# Designing a nanobody against a calcium-binding protein

The target is a calcium-binding protein from Oscillatoriales, possibly a single domain of it.

Target sequence: MYGGAGNDTIFGGDGDDVLFGDEGNDSLIGGPGRDRFVIFANGGTDTITDFVSGEDLIVLGGGLRFEQLSITQNVSSAVITLDTEELVIWEGVQAAALTEDDFITFAI

Starting nanobody: QVQLQESGGGLVQAGGSLRLSCAASERIDSLFMIGWFRQAPGREREFLAQIIFKIDHSYYAESVKDRTTISRDNAKNTVYLEMNNLNADDTGIYFCAAVEDDFEVPKGELRYWGQGTQVTVSS

Backbone model:
């Protein structure tokens, strides 16, 4: 599933989904199942509202590596930043609970 | 285990084109994604393009997107990289990499790299 340009809300629905907002600040809602949220640099800031560690994954596209990211807490959300660019906002997630195991990428 | 074999490298004239192949030992539509990278001597490995099979989505590095195409042939279990208008900065070893689509396998065992194929652009 992907939304193209603009600020979109994207629903995966039931089942194991692949969600990608493309450009813009998108809201990604995976629904039940084991979902994969695809994140690229320079694609705007996406918000994920229902991420479940151990079931869902963040896919770092475009050759992004986990070690390039900063993960911080903003109130009740975890925020992932590449340099000064906010890539993902996880609502209701504690940054301290996120580990490399929540991510997948090409990089070693 | 997925094995990847790159081919199609070699000597290319400046202004010319390359077409590389990445043949997979398994059906590519059972993988999550395949990507292409390159590495010049003394530089970091650079992302070029990727395709996510389930959503048929292709993504390109900004620096090459205007002259690069990634494509696939499921019947041949092969992904291709085409790049036009080559210059000396395109010289390097080109690698394909794959990520498997299996939530039940530890993530360190989901990534595979080919051995690479050399591309040399001469003036």
């Amino acid at each position: 599933m992907y939304g193209g340009a603009g600020n979109d809300t994207i629903f995966g629905g039931d089942g194991d989904d692949v969600l990608f907002g493309d450009e813009g600040n998108d809201s990604l809602i995976g629904g039940p199942g084991r979902d994969r949220f695809v994140i690229f640099a320079n694609g705007g800031t996406d918000t994920i509202t229902d991420f479940v560690s151990g079931e869902d994954l963040i896919v770092l596209g475009g050759g992004l590596r986990f070690e390039q990211l900063s993960i911080t807490q903003n109130v009740s959300s975890a925020v992932i930043t590449l340099d000064t660019e906010e890539l993902v906002i996880w609502e209701g997630v504690q940054a301290a609970a996120l580990t490399e195991d929540d991510f997948i990428t090409f990089a070693i | 285990q997925v094995q990847l074999q790159e081919s199609g490298g070699g000597l290319v004239q400046a202004g010319g084109s390359l077409r590389l192949s990445c043949a997979a030992s398994e059906r590519i539509d059972s993988l999550f994604m395949i990507g292409w990278f390159r590495q010049a001597p003394g530089r970091e490995r650079e992302f070029l393009a990727q395709i996510i099979f389930k959503i048929d989505h292709s993504y390109y590095a900004e620096s090459v997107k205007d002259r690069t195409t990634i494509s696939r042939d499921n019947a041949k279990n092969t992904v291709y990289l085409e790049m036009n208008n080559l210059n000396a900065d395109d010289t390097g070893i080109y690698f394909c990499a794959a990520v498997e689509d299996d939530f039940e396998v530890p993530k360190g065992e989901l990534r595979y790299w080919g051995q690479g194929t050399q591309v040399t652009v001469s003036s």

Numbering is sequential along each chain, without an antibody scheme. Every structure and binding outcome described here is a computational prediction, with no measurement behind it.

The site on the target includes a hydrophobic patch (V18, F20, V38, F40 and V59), the arginines R34 and R36, a glycine stretch (G61 to G63) and a C-terminal segment around F106. The binder's CDR2 lies over the patch, CDR1 sits between the patch and R36, and CDR3 runs from the arginines to the C-terminal segment.

Each round mutates the best binder so far, called the template, and is compared with it.

## CDR1 and CDR3 at the arginines

Round 1 introduces F32V/F103G, and predicted binding is weaker. In the starting binder, F32 of CDR1 rests against target V18, R36 and V59, while F103 of CDR3 covers target R34, R36 and L57. The valine makes no lasting contact, and the glycine only grazes R34. Lost nonpolar packing is a likely cause, though the cost cannot be divided between the mutations.

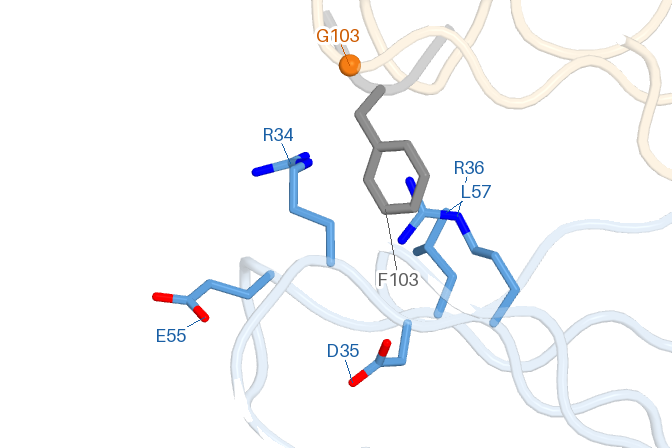
F103G beside target R34, R36 and L57, with the old side chain in gray, the new residue in orange and target residues in blue. The close-ups each come from a single predicted structure, whose polar contacts are dashed; the description keeps to bonds found in a majority of the models.

In round 2, D101N leaves the prediction about level. This CDR3 aspartate forms a salt bridge with target R36, and asparagine replaces it with a hydrogen bond. A neutral polar partner appears sufficient, but without a gain the template stays.

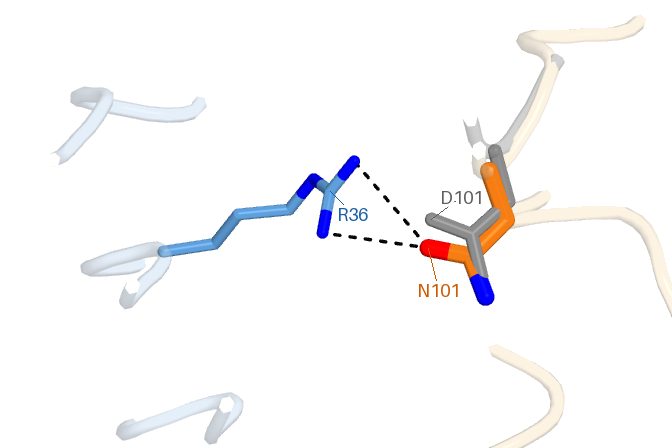
D101N next to target R36.

## CDR2 and the hydrophobic patch

Round 3 tests Y59F, which is computed to be favorable. The binder's tyrosine touches target F40 and G62, whereas phenylalanine also reaches F20, V38 and G61. Removing the hydroxyl probably lets the ring settle further into nonpolar surroundings. Nearby, binder H57 gains a hydrogen bond to target Y2, and binder I55 reaches target F20. The Y59F design becomes the template.

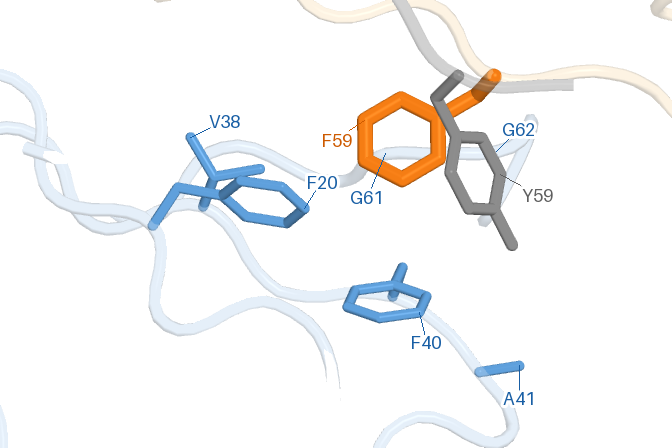
Y59F among target F20, V38, F40, G61 and G62.

With I55G, round 4 comes out behind in the prediction. The CDR2 isoleucine lies across target V18 and F20, and glycine has no side chain to do so. Binder F59 also loses touch with target G61 and G62, suggesting that I55 both covers the patch and helps seat the loop.

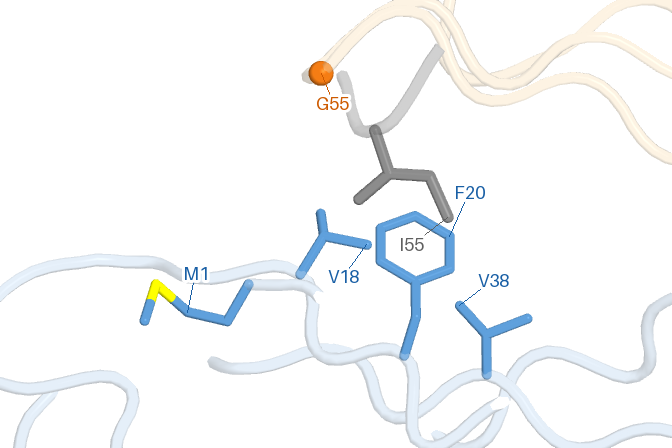
I55G near target M1, V18, F20 and V38.

Round 5 combines H57N/F103Y and scores below the template. In CDR2, asparagine keeps the contact with target F20 but loses both the packing and the hydrogen bond that histidine makes with target Y2. In CDR3, tyrosine retains the old contacts and adds hydrogen bonds to target R36 and the R34 backbone. The loss at Y2 may explain the result, but neither mutation is tested alone.

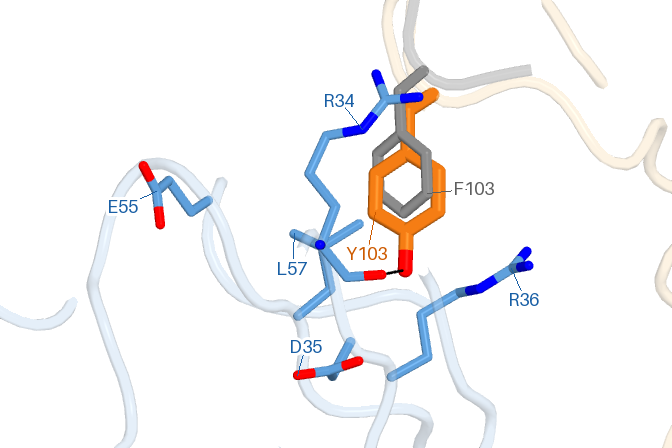
F103Y beside target R34, R36 and L57.

The H57D design of round 6 is less likely to bind, by the model. Aspartate hardly reaches target Y2 and leaves F20, while binder F59 loses target V38 and G61. A short, charged side chain seems ill suited to these aromatic rings, and the nearby target D22 may repel it.

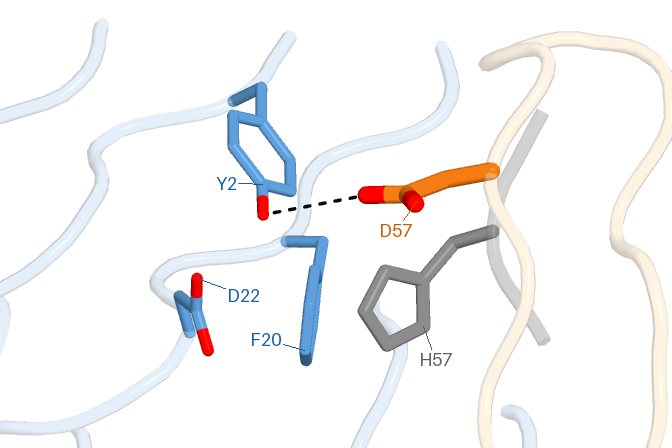
H57D with target Y2, F20 and D22.

## The aromatic and charged borders of the patch

F103E, in round 7, makes little difference to predicted binding. The ring's contacts with target R34, R36 and L57 give way to a hydrogen bond from the binder's backbone to R34. An aromatic side chain appears dispensable here, which suggests that position 32 may have mattered more in round 1. The template keeps F103.

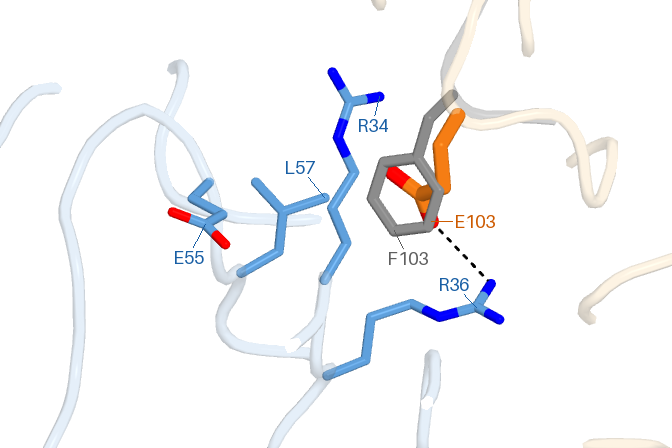
F103E near target R34, R36, E55 and L57.

Round 8 tries H57I, and the design scores alongside the template. Isoleucine cannot make histidine's hydrogen bond, but it still lies against target Y2 and F20. Taken with H57D, this implies that covering the rings matters more than the hydrogen bond. H57 stays.

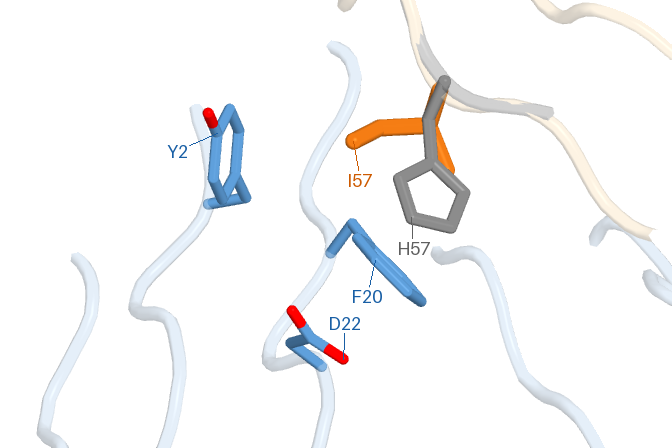
H57I with target Y2, F20 and D22.

In round 9, I55L is computed to be neutral and is not adopted. Leucine meets target V18 and F20 just as isoleucine does, so the position seems to need hydrophobic bulk without requiring one particular shape.

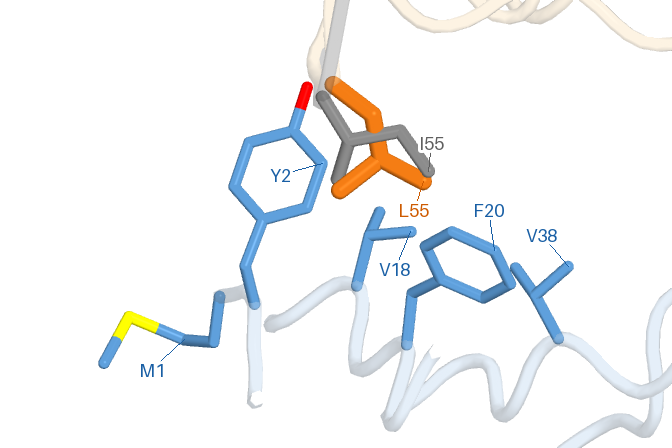
I55L near target Y2, V18, F20 and V38.

## CDR1 and CDR2 across the patch

With F32D/F59L in round 10, predicted binding is much weaker. In the template, binder F32 touches target V18, R36, V59 and I104. Aspartate forms a salt bridge with R36 but abandons the hydrophobic residues. At binder position 59, leucine retains only target F20. The new charge pair apparently cannot offset the packing lost at the two positions.

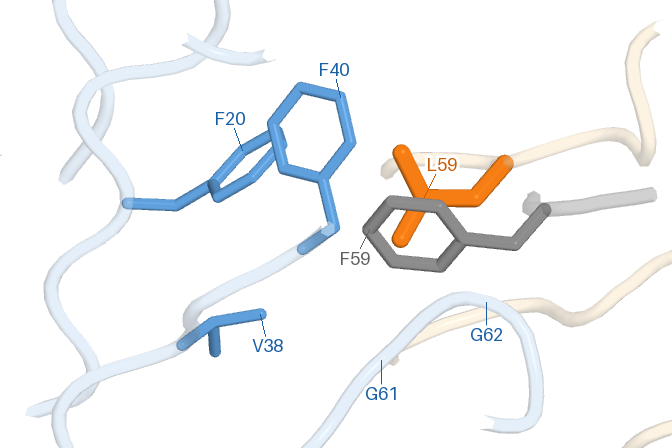
F59L among target F20, V38, F40, G61 and G62.

Round 11 pairs F32S/F59W and falls far behind in the prediction. Serine has no stable hold on the target, and tryptophan touches only target F40. The binder also loses the hydrogen bond from H57 to target Y2 and a salt bridge from E104 to target R34. Serine may be too small and tryptophan too large, although their effects cannot be separated.

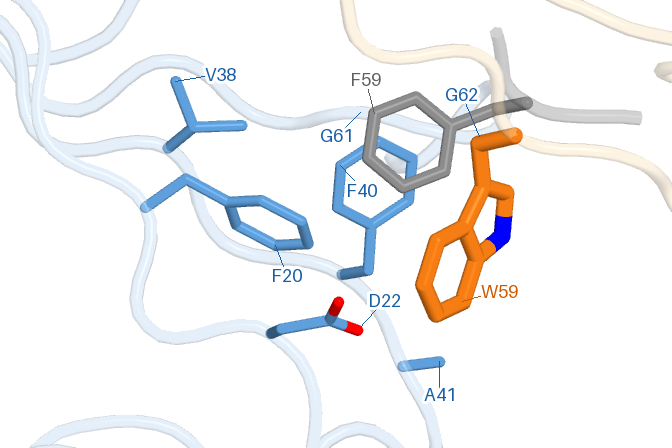
F59W among target F20, V38, F40, G61 and G62.

F32W alone, in round 12, is computed to be unfavorable. Tryptophan touches the same target residues as phenylalanine, so its own contacts do not explain the result. Binder M33 loses target T105 and binder I52 loses target V38, which may mean that the larger ring displaces its neighbors.

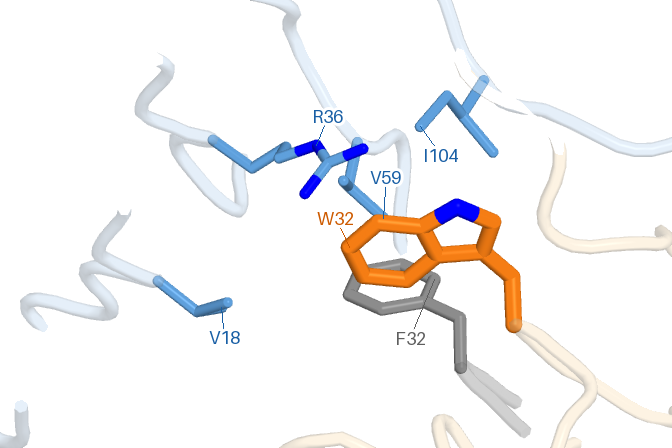
F32W beside target V18, R36, V59 and I104.

Round 13 brings I34T/I55L, with no clear change in predicted binding. Binder position 34, in CDR1, only brushes target F106 as either residue. L55 again covers target V18 and F20, and this time reaches Y2 as well. Both mutations appear tolerated, but neither is carried forward.

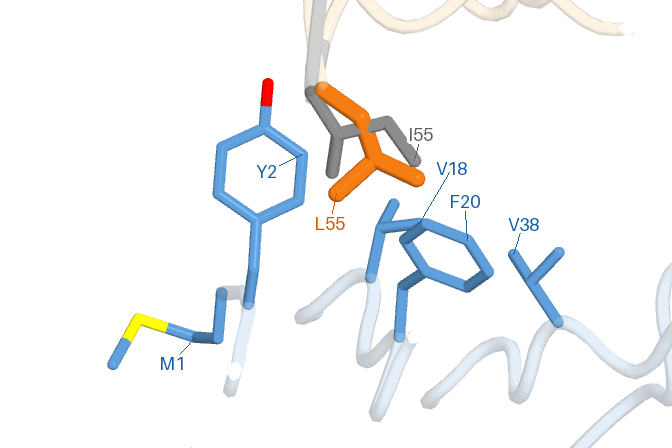
I55L near target M1, Y2, V18, F20 and V38.

## The C-terminal segment, R36 and the glycine stretch

In round 14, R111K comes out even with the template, which is retained. The CDR3 arginine leans on target F106, whereas lysine hydrogen bonds to the backbone of target A107. Either long, basic side chain seems acceptable at this edge.

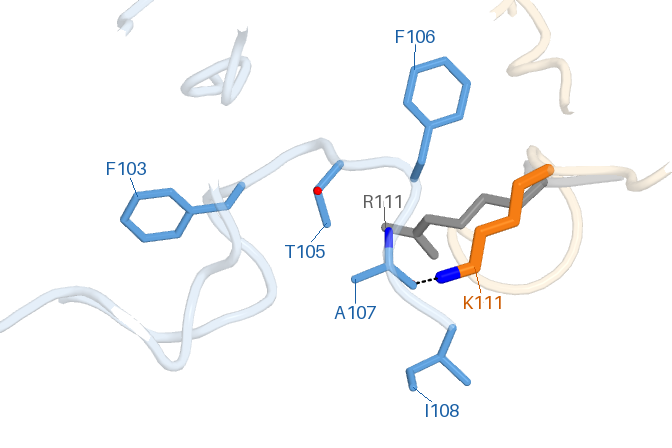
R111K beside target T105, F106, A107 and I108.

Round 15 makes F32Y/I55A, and the design is far less likely to bind, by the model. Tyrosine hydrogen bonds to target R36 and keeps I104, but loses V18 and V59. Alanine gives up target V18 and F20, leaving a hydrogen bond from its backbone to target Y2. Both positions thus withdraw from V18, and polar contacts seem a poor substitute, though each mutation's share is unknown.

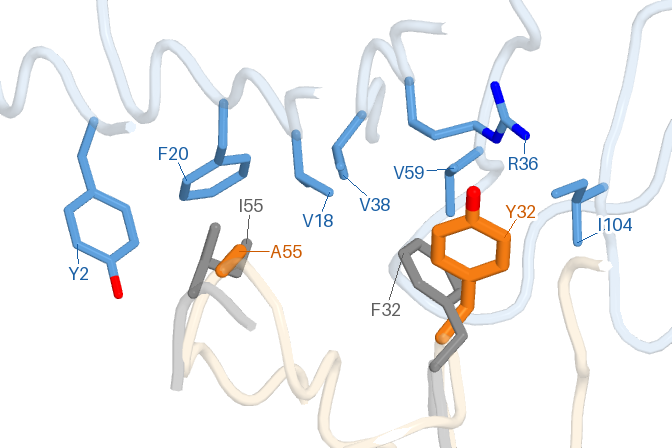
F32Y and I55A with target Y2, V18, F20, R36, V59 and I104.

With D101S in round 16, predicted binding is essentially unchanged. Serine, like asparagine earlier, exchanges the salt bridge to target R36 for a hydrogen bond, again suggesting that the charge is optional. The binder keeps D101.

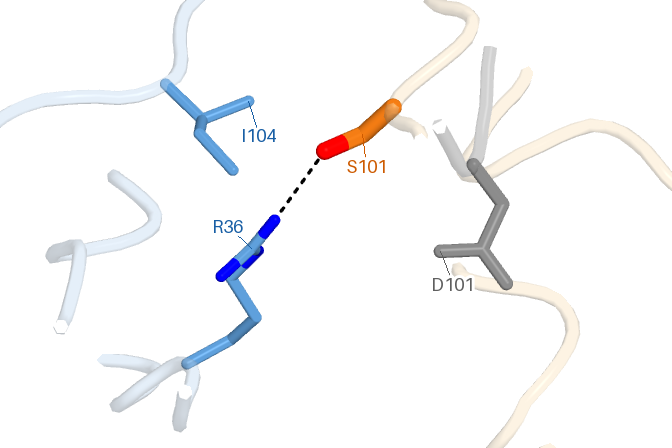
D101S near target R36 and I104.

Q50E, in round 17, is likewise neutral in the prediction and is set aside. At this CDR2 position, both side chains touch target F106 and hydrogen bond to the backbone of target G62, and glutamate also meets G61. Their similar length probably preserves the arrangement despite the added charge.

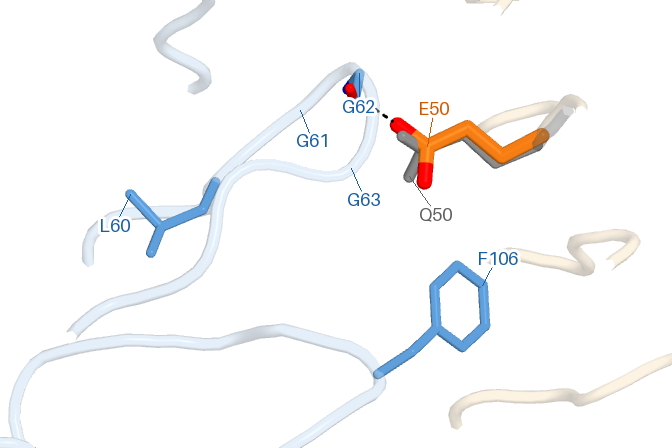
Q50E with target G61, G62, G63 and F106.

Round 18 introduces A97P/F103L, and predicted binding is stronger. At the base of CDR3, proline touches target F106 as alanine does. Leucine at binder position 103 keeps target R34 and R36 and trades L57 for D16. Proline may stiffen the loop, or leucine may fit better along the arginines, but the modest contact changes do not settle which mutation helps. Both enter the template.

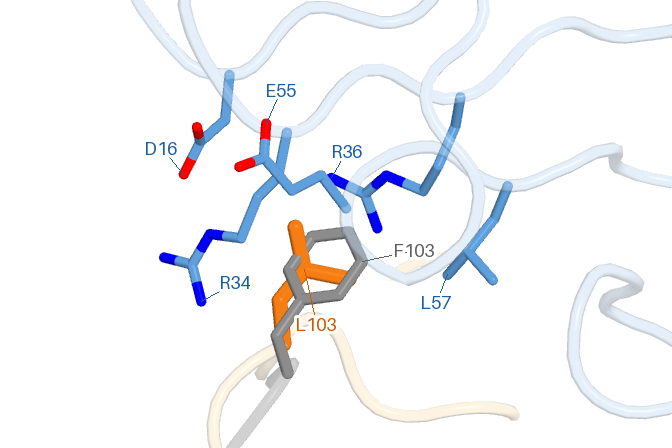
F103L beside target D16, R34, R36 and L57.

## The interface as a whole

The best design carries Y59F/A97P/F103L. It scores above the starting nanobody, and its interface is predicted with confidence.

Final nanobody: QVQLQESGGGLVQAGGSLRLSCAASERIDSLFMIGWFRQAPGREREFLAQIIFKIDHSFYAESVKDRTTISRDNAKNTVYLEMNNLNADDTGIYFCPAVEDDLEVPKGELRYWGQGTQVTVSS

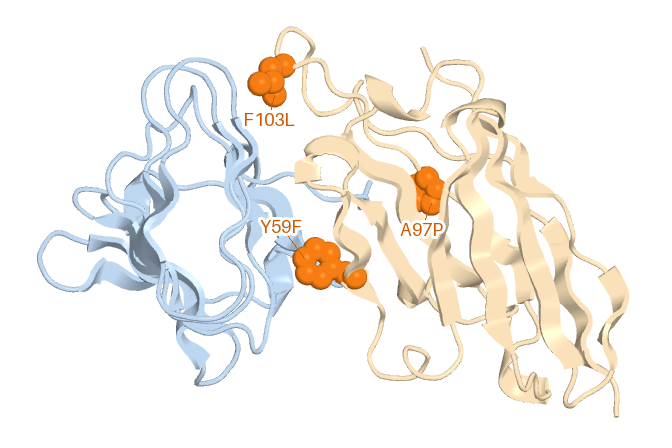
The final complex, with the target in pale blue, the binder in pale orange and the side chains that differ from the start as orange spheres.

The predictions chiefly favor well-fitted nonpolar coverage of the target's hydrophobic patch. Phenylalanine does best at binder positions 32 and 59, the first beside target V18 and V59 and the second among target F20, V38 and F40. Binder position 55 suits isoleucine or leucine, and position 57 suits histidine or isoleucine against target Y2 and F20.

Target F106 is enclosed by binder M33, F37, Q50, P97, V99, R111 and W113, most of them untested here. The model accepts glutamate at binder position 50 and lysine at 111. Near the target's arginines, it accepts aspartate, asparagine or serine at position 101, and it favors L103 together with P97.

The predictions argue against glycine at binder position 55, aspartate at 57, and tryptophan at 32, and they prefer position 59 without a hydroxyl. Above all, they disfavor giving up hydrophobic packing at two positions on the patch, even in exchange for a new hydrogen bond or salt bridge.